Mutating a minibinder against 3-hydroxyanthranilate 3,4-dioxygenase

Target, 3-hydroxyanthranilate 3,4-dioxygenase: MQLVNEYWSPKILGEVNSSYVKIFKAKGEFVWHKHENEDEFFLVVKGQLIIKLKSRDITLNEGEFFIVPKNTDHMPYAKEEAHALLFELKQVINTGETTSEKTVENPEWL

Starting binder, 76 residues: GLFGKGNVDPELLERILVALRGAQRRVKDEELHVLIQMMILLVEFMLSKDPRRKAEIRAERERLSRRDDELARARQ

The site is a largely hydrophobic face of the target's beta strands, bordered by loops. The binder's first helix covers target Ile23, Leu43, Val45 and Phe65, and its second covers target Leu13, Val16, Val21, Phe41 and Phe87. Its N-terminal loop adds packing, while its third helix hydrogen bonds to target Glu15 and Asn17. All structures and changes in binding here are computed, not measured. Mutations are always in the binder, and each variant is built on the running best, initially the starting design.

Binding to the target under p.Phe3Val + p.Met46Tyr is predicted to be impaired. Binder Phe3 starts against target Ile23, Phe24, Lys25 and His83, and binder Met46, in the second helix, meets target Leu13. Valine offers less surface than phenylalanine, and tyrosine puts a rigid ring where a flexible chain fits. Either could cost packing, but the variant has no reliable placement from which to read new contacts.

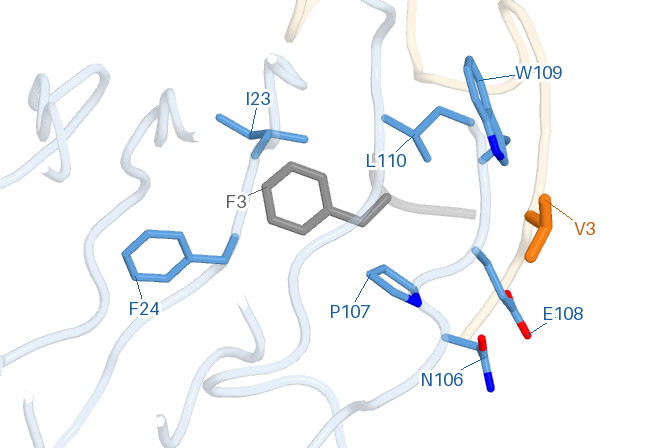
p.Phe3Val is overlaid on the earlier pose near target Ile23, Phe24 and Trp109, with the old side chain gray, the new one orange and target residues blue. Only one of the repeated predictions is pictured each time, with dashes for its possible hydrogen bonds; the description keeps to bonds found in a majority of the models.

The pair p.Leu2Val + p.Leu20Ile is worth a look, because it impairs modelled binding. Binder Leu2, in the loop, only grazes target Lys25 and His83, whereas binder Leu20 reaches from the first helix to target Leu43 and Leu85. Isoleucine keeps the volume but branches next to the backbone, which may spoil that fit. The new arrangement is uncertain, and neither mutation is kept.

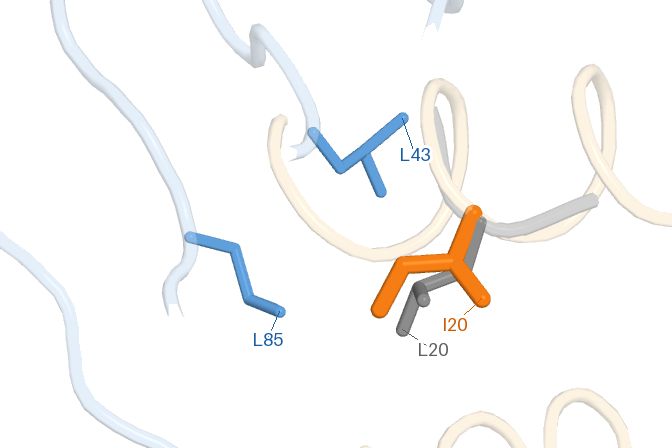
p.Leu20Ile is shown on the earlier pose beside target Leu43 and Leu85.

Per the model, p.Leu2Val + p.Leu35Ile probably lowers affinity for the target. The same loop mutation now accompanies a change in the second helix, where binder Leu35 rests on target Phe87. No dependable complex emerges. Leucine's shape may suit that ring better, although p.Leu2Val could account for both this result and the previous one.

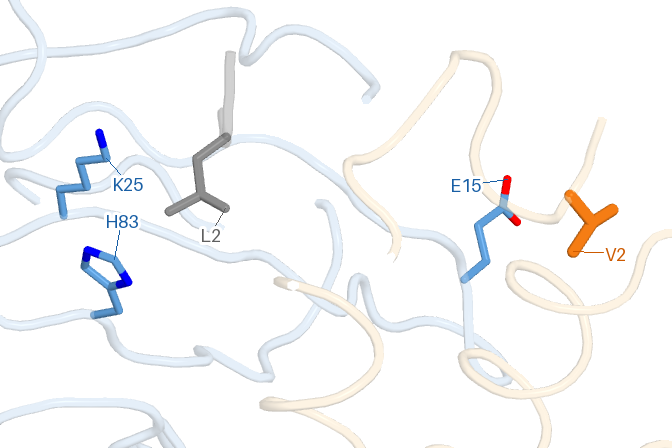
p.Leu2Val is shown on the earlier pose near target Glu15, Lys25 and His83.

In this model, p.Phe3Met + p.Met39Ile appears to leave the binder no better or worse at binding the target. Binder Met3 gives up the phenylalanine's packing and just brushes target Trp109. In the second helix, Ile39 retains target Val21 and Phe87 but loses Phe41. Elsewhere, binder Val8 gains target Leu13 and binder Arg15 gains target Lys46, while binder Ala19 and Leu20 lose target Val45 and Leu85, respectively. Gains and losses plausibly cancel, and the starting design remains the running best.

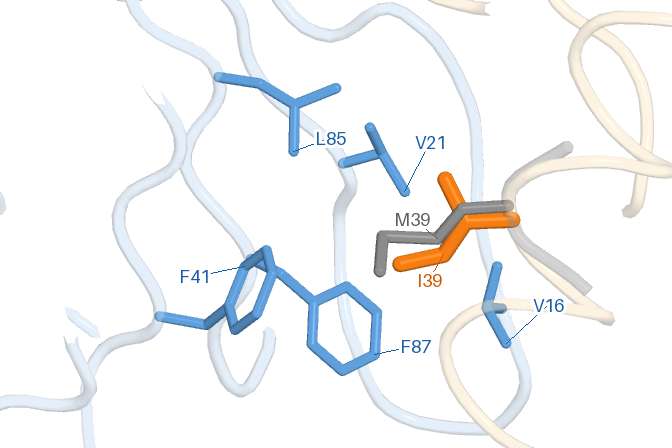
p.Met39Ile is shown among target Val21, Phe41 and Phe87.

Binding under p.Ile16Glu + p.Leu42Arg is predicted to weaken. Binder Ile16, in the first helix, covers target Ile23 and Val45, and binder Leu42, in the second, covers target Gly14 and Val21. Both mutations bring charge to nonpolar contacts. Stripping water from those charges is a likely penalty, though the variant cannot be placed well enough to show it.

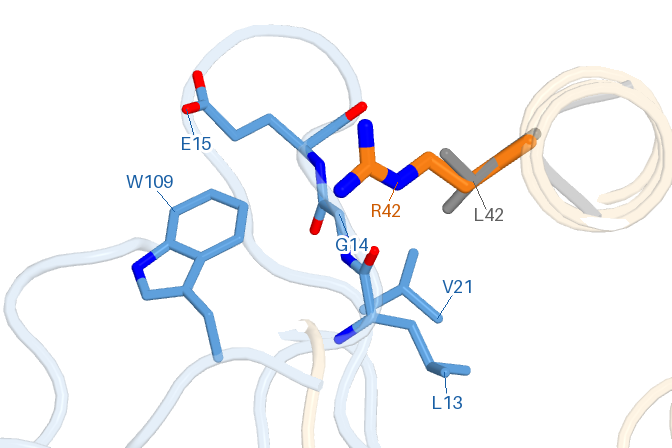
p.Leu42Arg is overlaid on the earlier pose near target Gly14, Glu15 and Val21.

The combination p.Phe3Trp + p.Met46Tyr deserves a look, because it impairs predicted binding. This time the binder's loop ring grows where it meets target Ile23, Phe24, Lys25 and His83, and the resulting contacts are unresolved. Tryptophan may be too bulky there. However, both unfavorable variants at position 3 also put tyrosine at the contact with target Leu13, and the neutral one does not, so Tyr46 may be the cause.

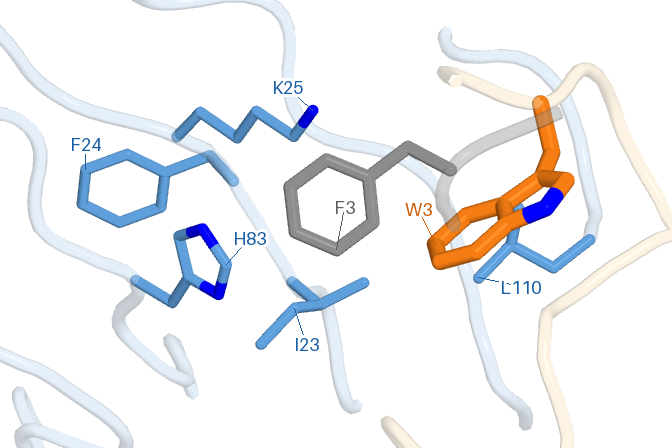
p.Phe3Trp is shown on the earlier pose with target Ile23, Phe24, Lys25 and His83.

Per the model, p.Ala23Leu + p.Leu32Ser probably lowers affinity. Binder Ala23, in the first helix, and Leu32, in the second, share target Phe65, and Leu32 also meets target Phe41. Leucine may crowd a space suited to a methyl group, while serine withdraws hydrophobic cover from the aromatic rings. No clear bound arrangement is available to separate these possibilities.

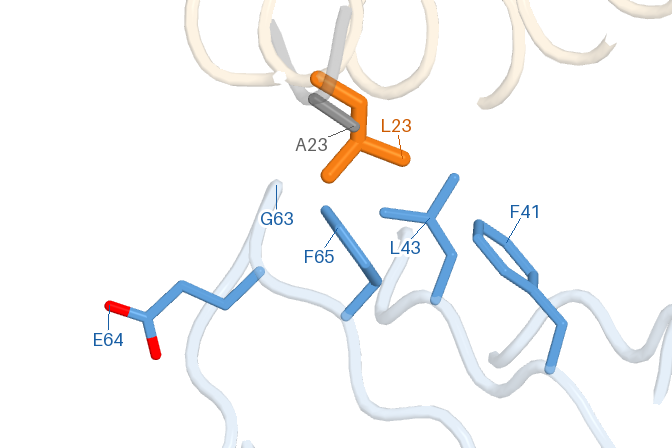
p.Ala23Leu is overlaid on the earlier pose near target Leu43, Gly63 and Phe65.

In this model, p.Ile16Val + p.Leu32Val appears to leave the binder worse at binding the target. Both side chains stay hydrophobic but shorten, so position 16 has less reach toward target Ile23 and Val45, and position 32 toward target Phe41 and Phe65. The docking is uncertain, but the result suggests that hydrophobic character alone is insufficient at one or both positions.

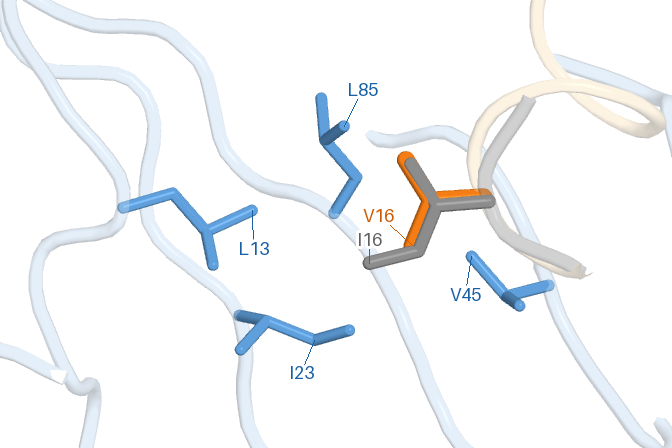
p.Ile16Val is shown with target Leu13, Ile23, Val45 and Leu85.

Computed binding under p.Ala23Phe + p.Met39Phe is impaired. Binder Ala23 lies against target Phe65, and binder Met39 fits among target Val21, Phe41 and Phe87. Aromatic rings can pair favorably, but they need room and a suitable angle. The variant finds no convincing fit, perhaps because the added bulk holds the helices off the strands.

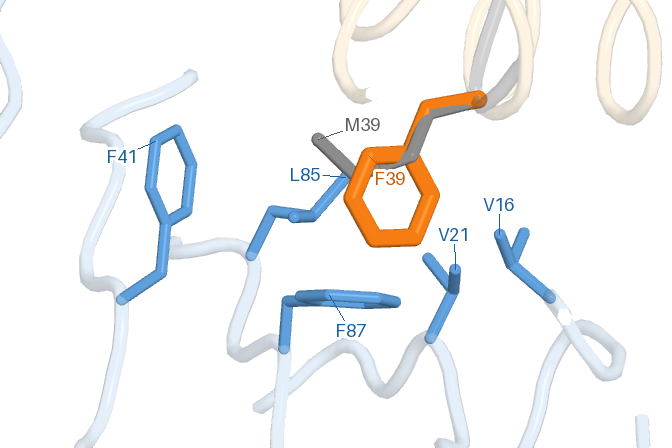
p.Met39Phe is shown on the earlier pose among target Val21, Phe41 and Phe87.

The pair p.Ala19Leu + p.Leu20Ile is worth noting, because it weakens predicted binding. These first-helix neighbors both touch target Leu43, with Ala19 also on target Val45 and Leu20 on target Leu85. Enlarging the alanine may obstruct the helix's close approach, though the new contacts cannot be trusted. Isoleucine at position 20 recurs from an earlier unfavorable variant and may also contribute.

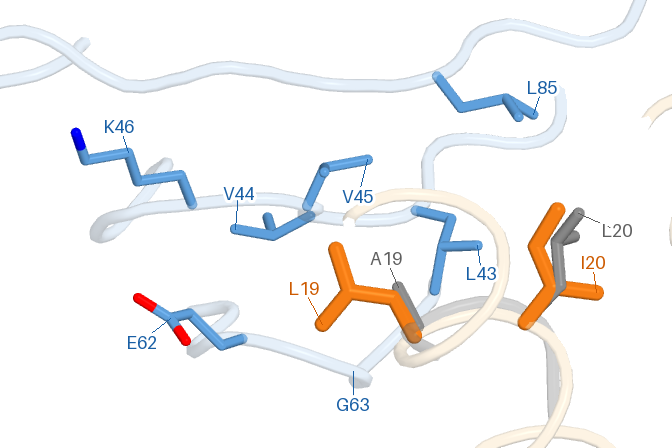
p.Ala19Leu + p.Leu20Ile is overlaid on the earlier pose near target Leu43, Val45 and Leu85.

Per the model, p.Leu20Val + p.Met38Leu probably reduces affinity. Valine shortens the binder's reach toward target Leu43 and Leu85, and leucine replaces the flexible second-helix methionine on target Val16. The binding geometry is unresolved. Every replacement tried at position 20 is beta-branched, a shape helices accommodate less readily than leucine, but none is tested alone.

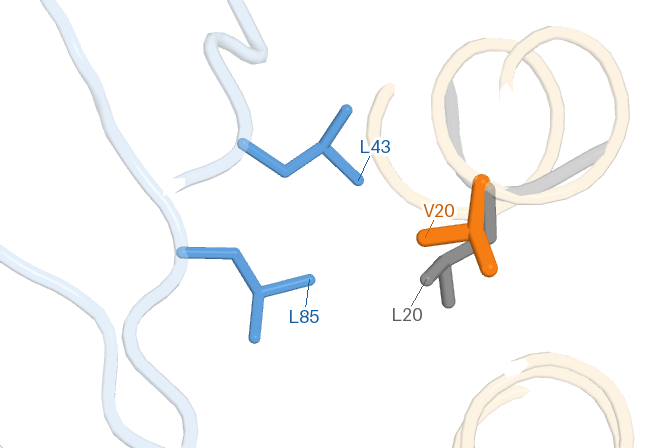
p.Leu20Val is shown beside target Leu43 and Leu85.

In this model, p.Arg15Leu + p.Leu42Tyr appears to make a weaker binder. Binder Arg15, in the first helix, only skims target Val45, so leucine may gain little while sacrificing a soluble side chain. Tyrosine at position 42 may be too large for the close contact over target Gly14 and Val21. The variant has no well-defined position, and the starting design is still the running best.

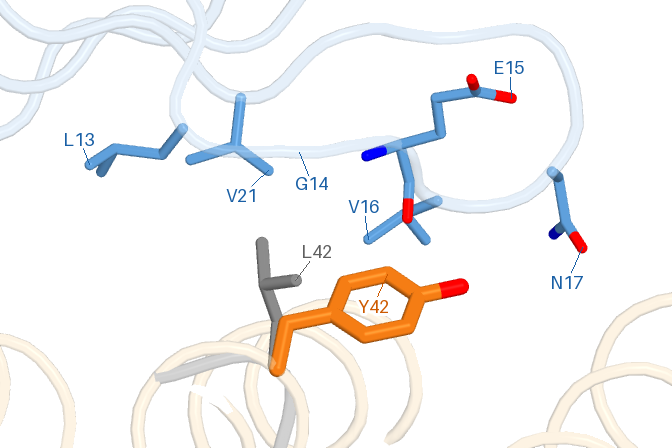
p.Leu42Tyr is shown on the earlier pose near target Gly14, Val16 and Val21.

Binding under p.Leu2Phe + p.Phe45Tyr is predicted to be greatly improved. Where binder Leu2 only grazes target Lys25 and His83, Phe2 settles against target Val16. The loop also gains backbone-to-backbone hydrogen bonds, from binder Gly1 to target Asn17 and from binder Phe3 to target Glu15, against which Phe3 now packs. In exchange, binder Arg61 and Asp68 lose their hydrogen bonds to target Glu15 and Asn17, and binder Leu20 loses target Leu85. The loop seems to lie along the target strand, satisfying backbone groups much as a neighboring strand would. Tyr45, in the second helix, has no stable target contact, like the phenylalanine before it, but an indirect contribution cannot be excluded. Both mutations enter the running best.

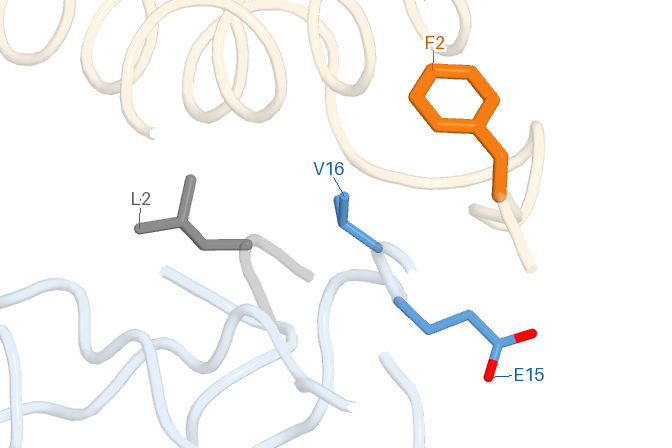
p.Leu2Phe is shown near target Glu15 and Val16, with the old binder overlaid on the new pose.

The pair p.Phe2Val + p.Ala23Val is worth a look, because it severely impairs modelled binding. It removes the binder's ring from target Val16 and puts a branched side chain at the close contact with target Phe65. With no credible complex to inspect, a loosened loop and a crowded first helix are both plausible. Neither mutation is kept.

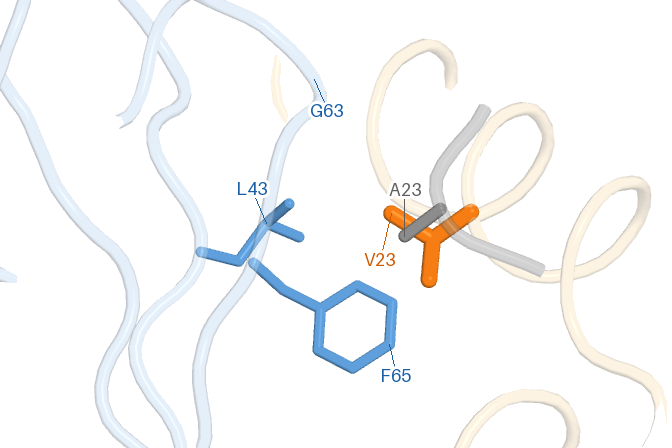
p.Ala23Val is shown with target Leu43, Gly63 and Phe65.

Per the model, p.Phe2His + p.Arg15Gln probably lowers affinity sharply. Histidine keeps a ring at binder position 2, but a smaller, more polar one that may suit target Val16 poorly. Glutamine removes the charge of binder Arg15, which lightly touches target Val45 and His83. The new contacts are uncertain, so the loss cannot be assigned to either mutation.

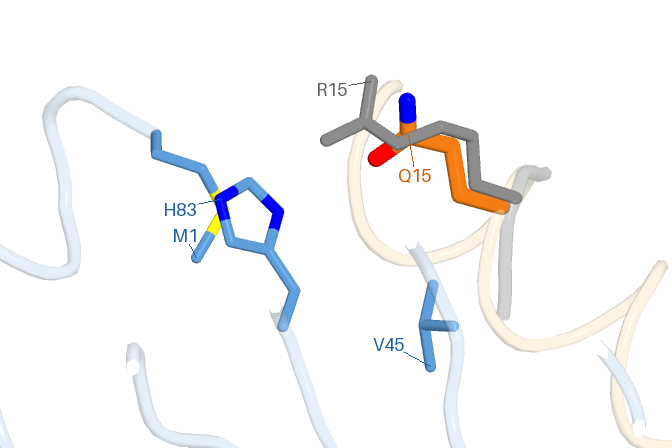
p.Arg15Gln is overlaid on the earlier pose near target Met1, Val45 and His83.

In this model, p.Ala19Tyr + p.Leu35Ile appears to leave the binder far worse at binding the target. Tyrosine adds a large ring where binder Ala19 sits against target Leu43 and Val45, and isoleucine reshapes the side chain facing target Phe87. No reliable docking results. Crowding at position 19 would fit the earlier leucine variant too, although p.Leu35Ile also recurs from an unfavorable pair. The running best is unchanged.

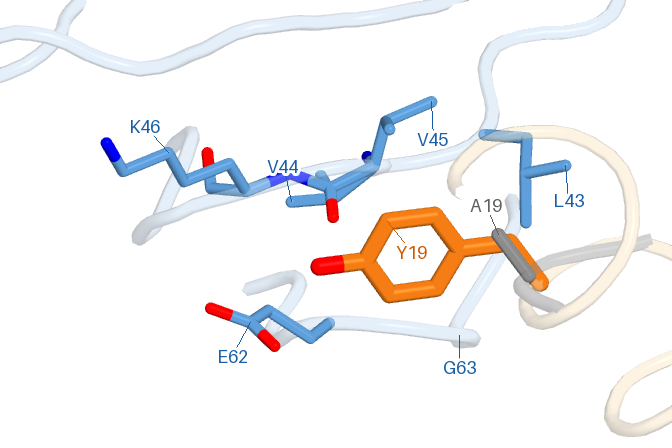
p.Ala19Tyr is shown on the earlier pose near target Leu43, Val45 and Gly63.

Binding under p.Gly22Ala + p.His33Phe is predicted to be greatly improved. Binder Ala22, like the glycine it replaces, only brushes target Gly63, and position 33 in the second helix has no consistent target contact before or after. The gain is next door to position 22, a backbone-to-backbone hydrogen bond between binder Ala23 and target Gly63. Alanine may steady the first helix, and phenylalanine may improve packing within the binder, but the mutated residues' own contacts do not explain so large a change. Both mutations are carried forward.

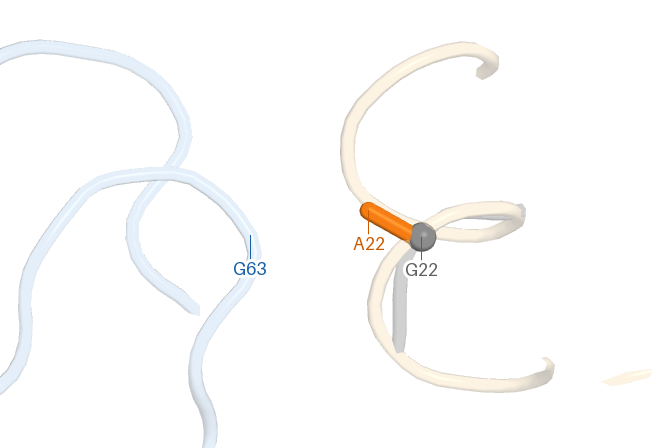
p.Gly22Ala is shown beside target Gly63.

The overall best carries p.Leu2Phe + p.Gly22Ala + p.His33Phe + p.Phe45Tyr. It is predicted to bind far better than the start, with a confidently modelled interface.

Final binder: GFFGKGNVDPELLERILVALRAAQRRVKDEELFVLIQMMILLVEYMLSKDPRRKAEIRAERERLSRRDDELARARQ

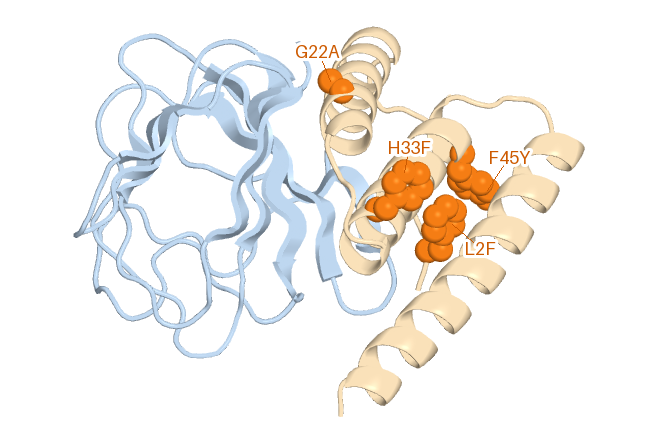
The whole final complex is shown with the target pale blue, the binder pale orange and the side chains that differ from the start as orange spheres.

The predictions favor a binder that covers this target's strands with medium-sized hydrophobic side chains. In the first helix, binder Ile16 covers target Ile23 and Val45, and Leu20 covers target Leu43. In the second, binder Leu32, Leu35, Ile36 and Met39 cover the aromatic patch of target Phe41, Phe65 and Phe87, while binder Met38, Leu42 and Met46 cover target Leu13, Gly14, Val16 and Val21. Alanine is favored at binder positions 19 and 23, close against target Leu43, Val45 and Phe65.

Around that core, the predictions favor backbone hydrogen bonds from binder Gly1, Phe3 and Ala23 to target Asn17, Glu15 and Gly63, with the binder's N-terminal loop also resting on target Trp109 and Leu110. These bonds arrive with binder Phe2 plus Tyr45 and Ala22 plus Phe33. None of those side chains is a principal contact in the final complex, even Phe2, so their benefit may lie in shaping the binder. Since all mutations come in pairs, the cautions are inferences: avoid charged or small polar residues in the hydrophobic core, bulk at positions 19 and 23, shorter or beta-branched replacements for the core leucines, rings at positions 39, 42 and 46, and valine or histidine at position 2.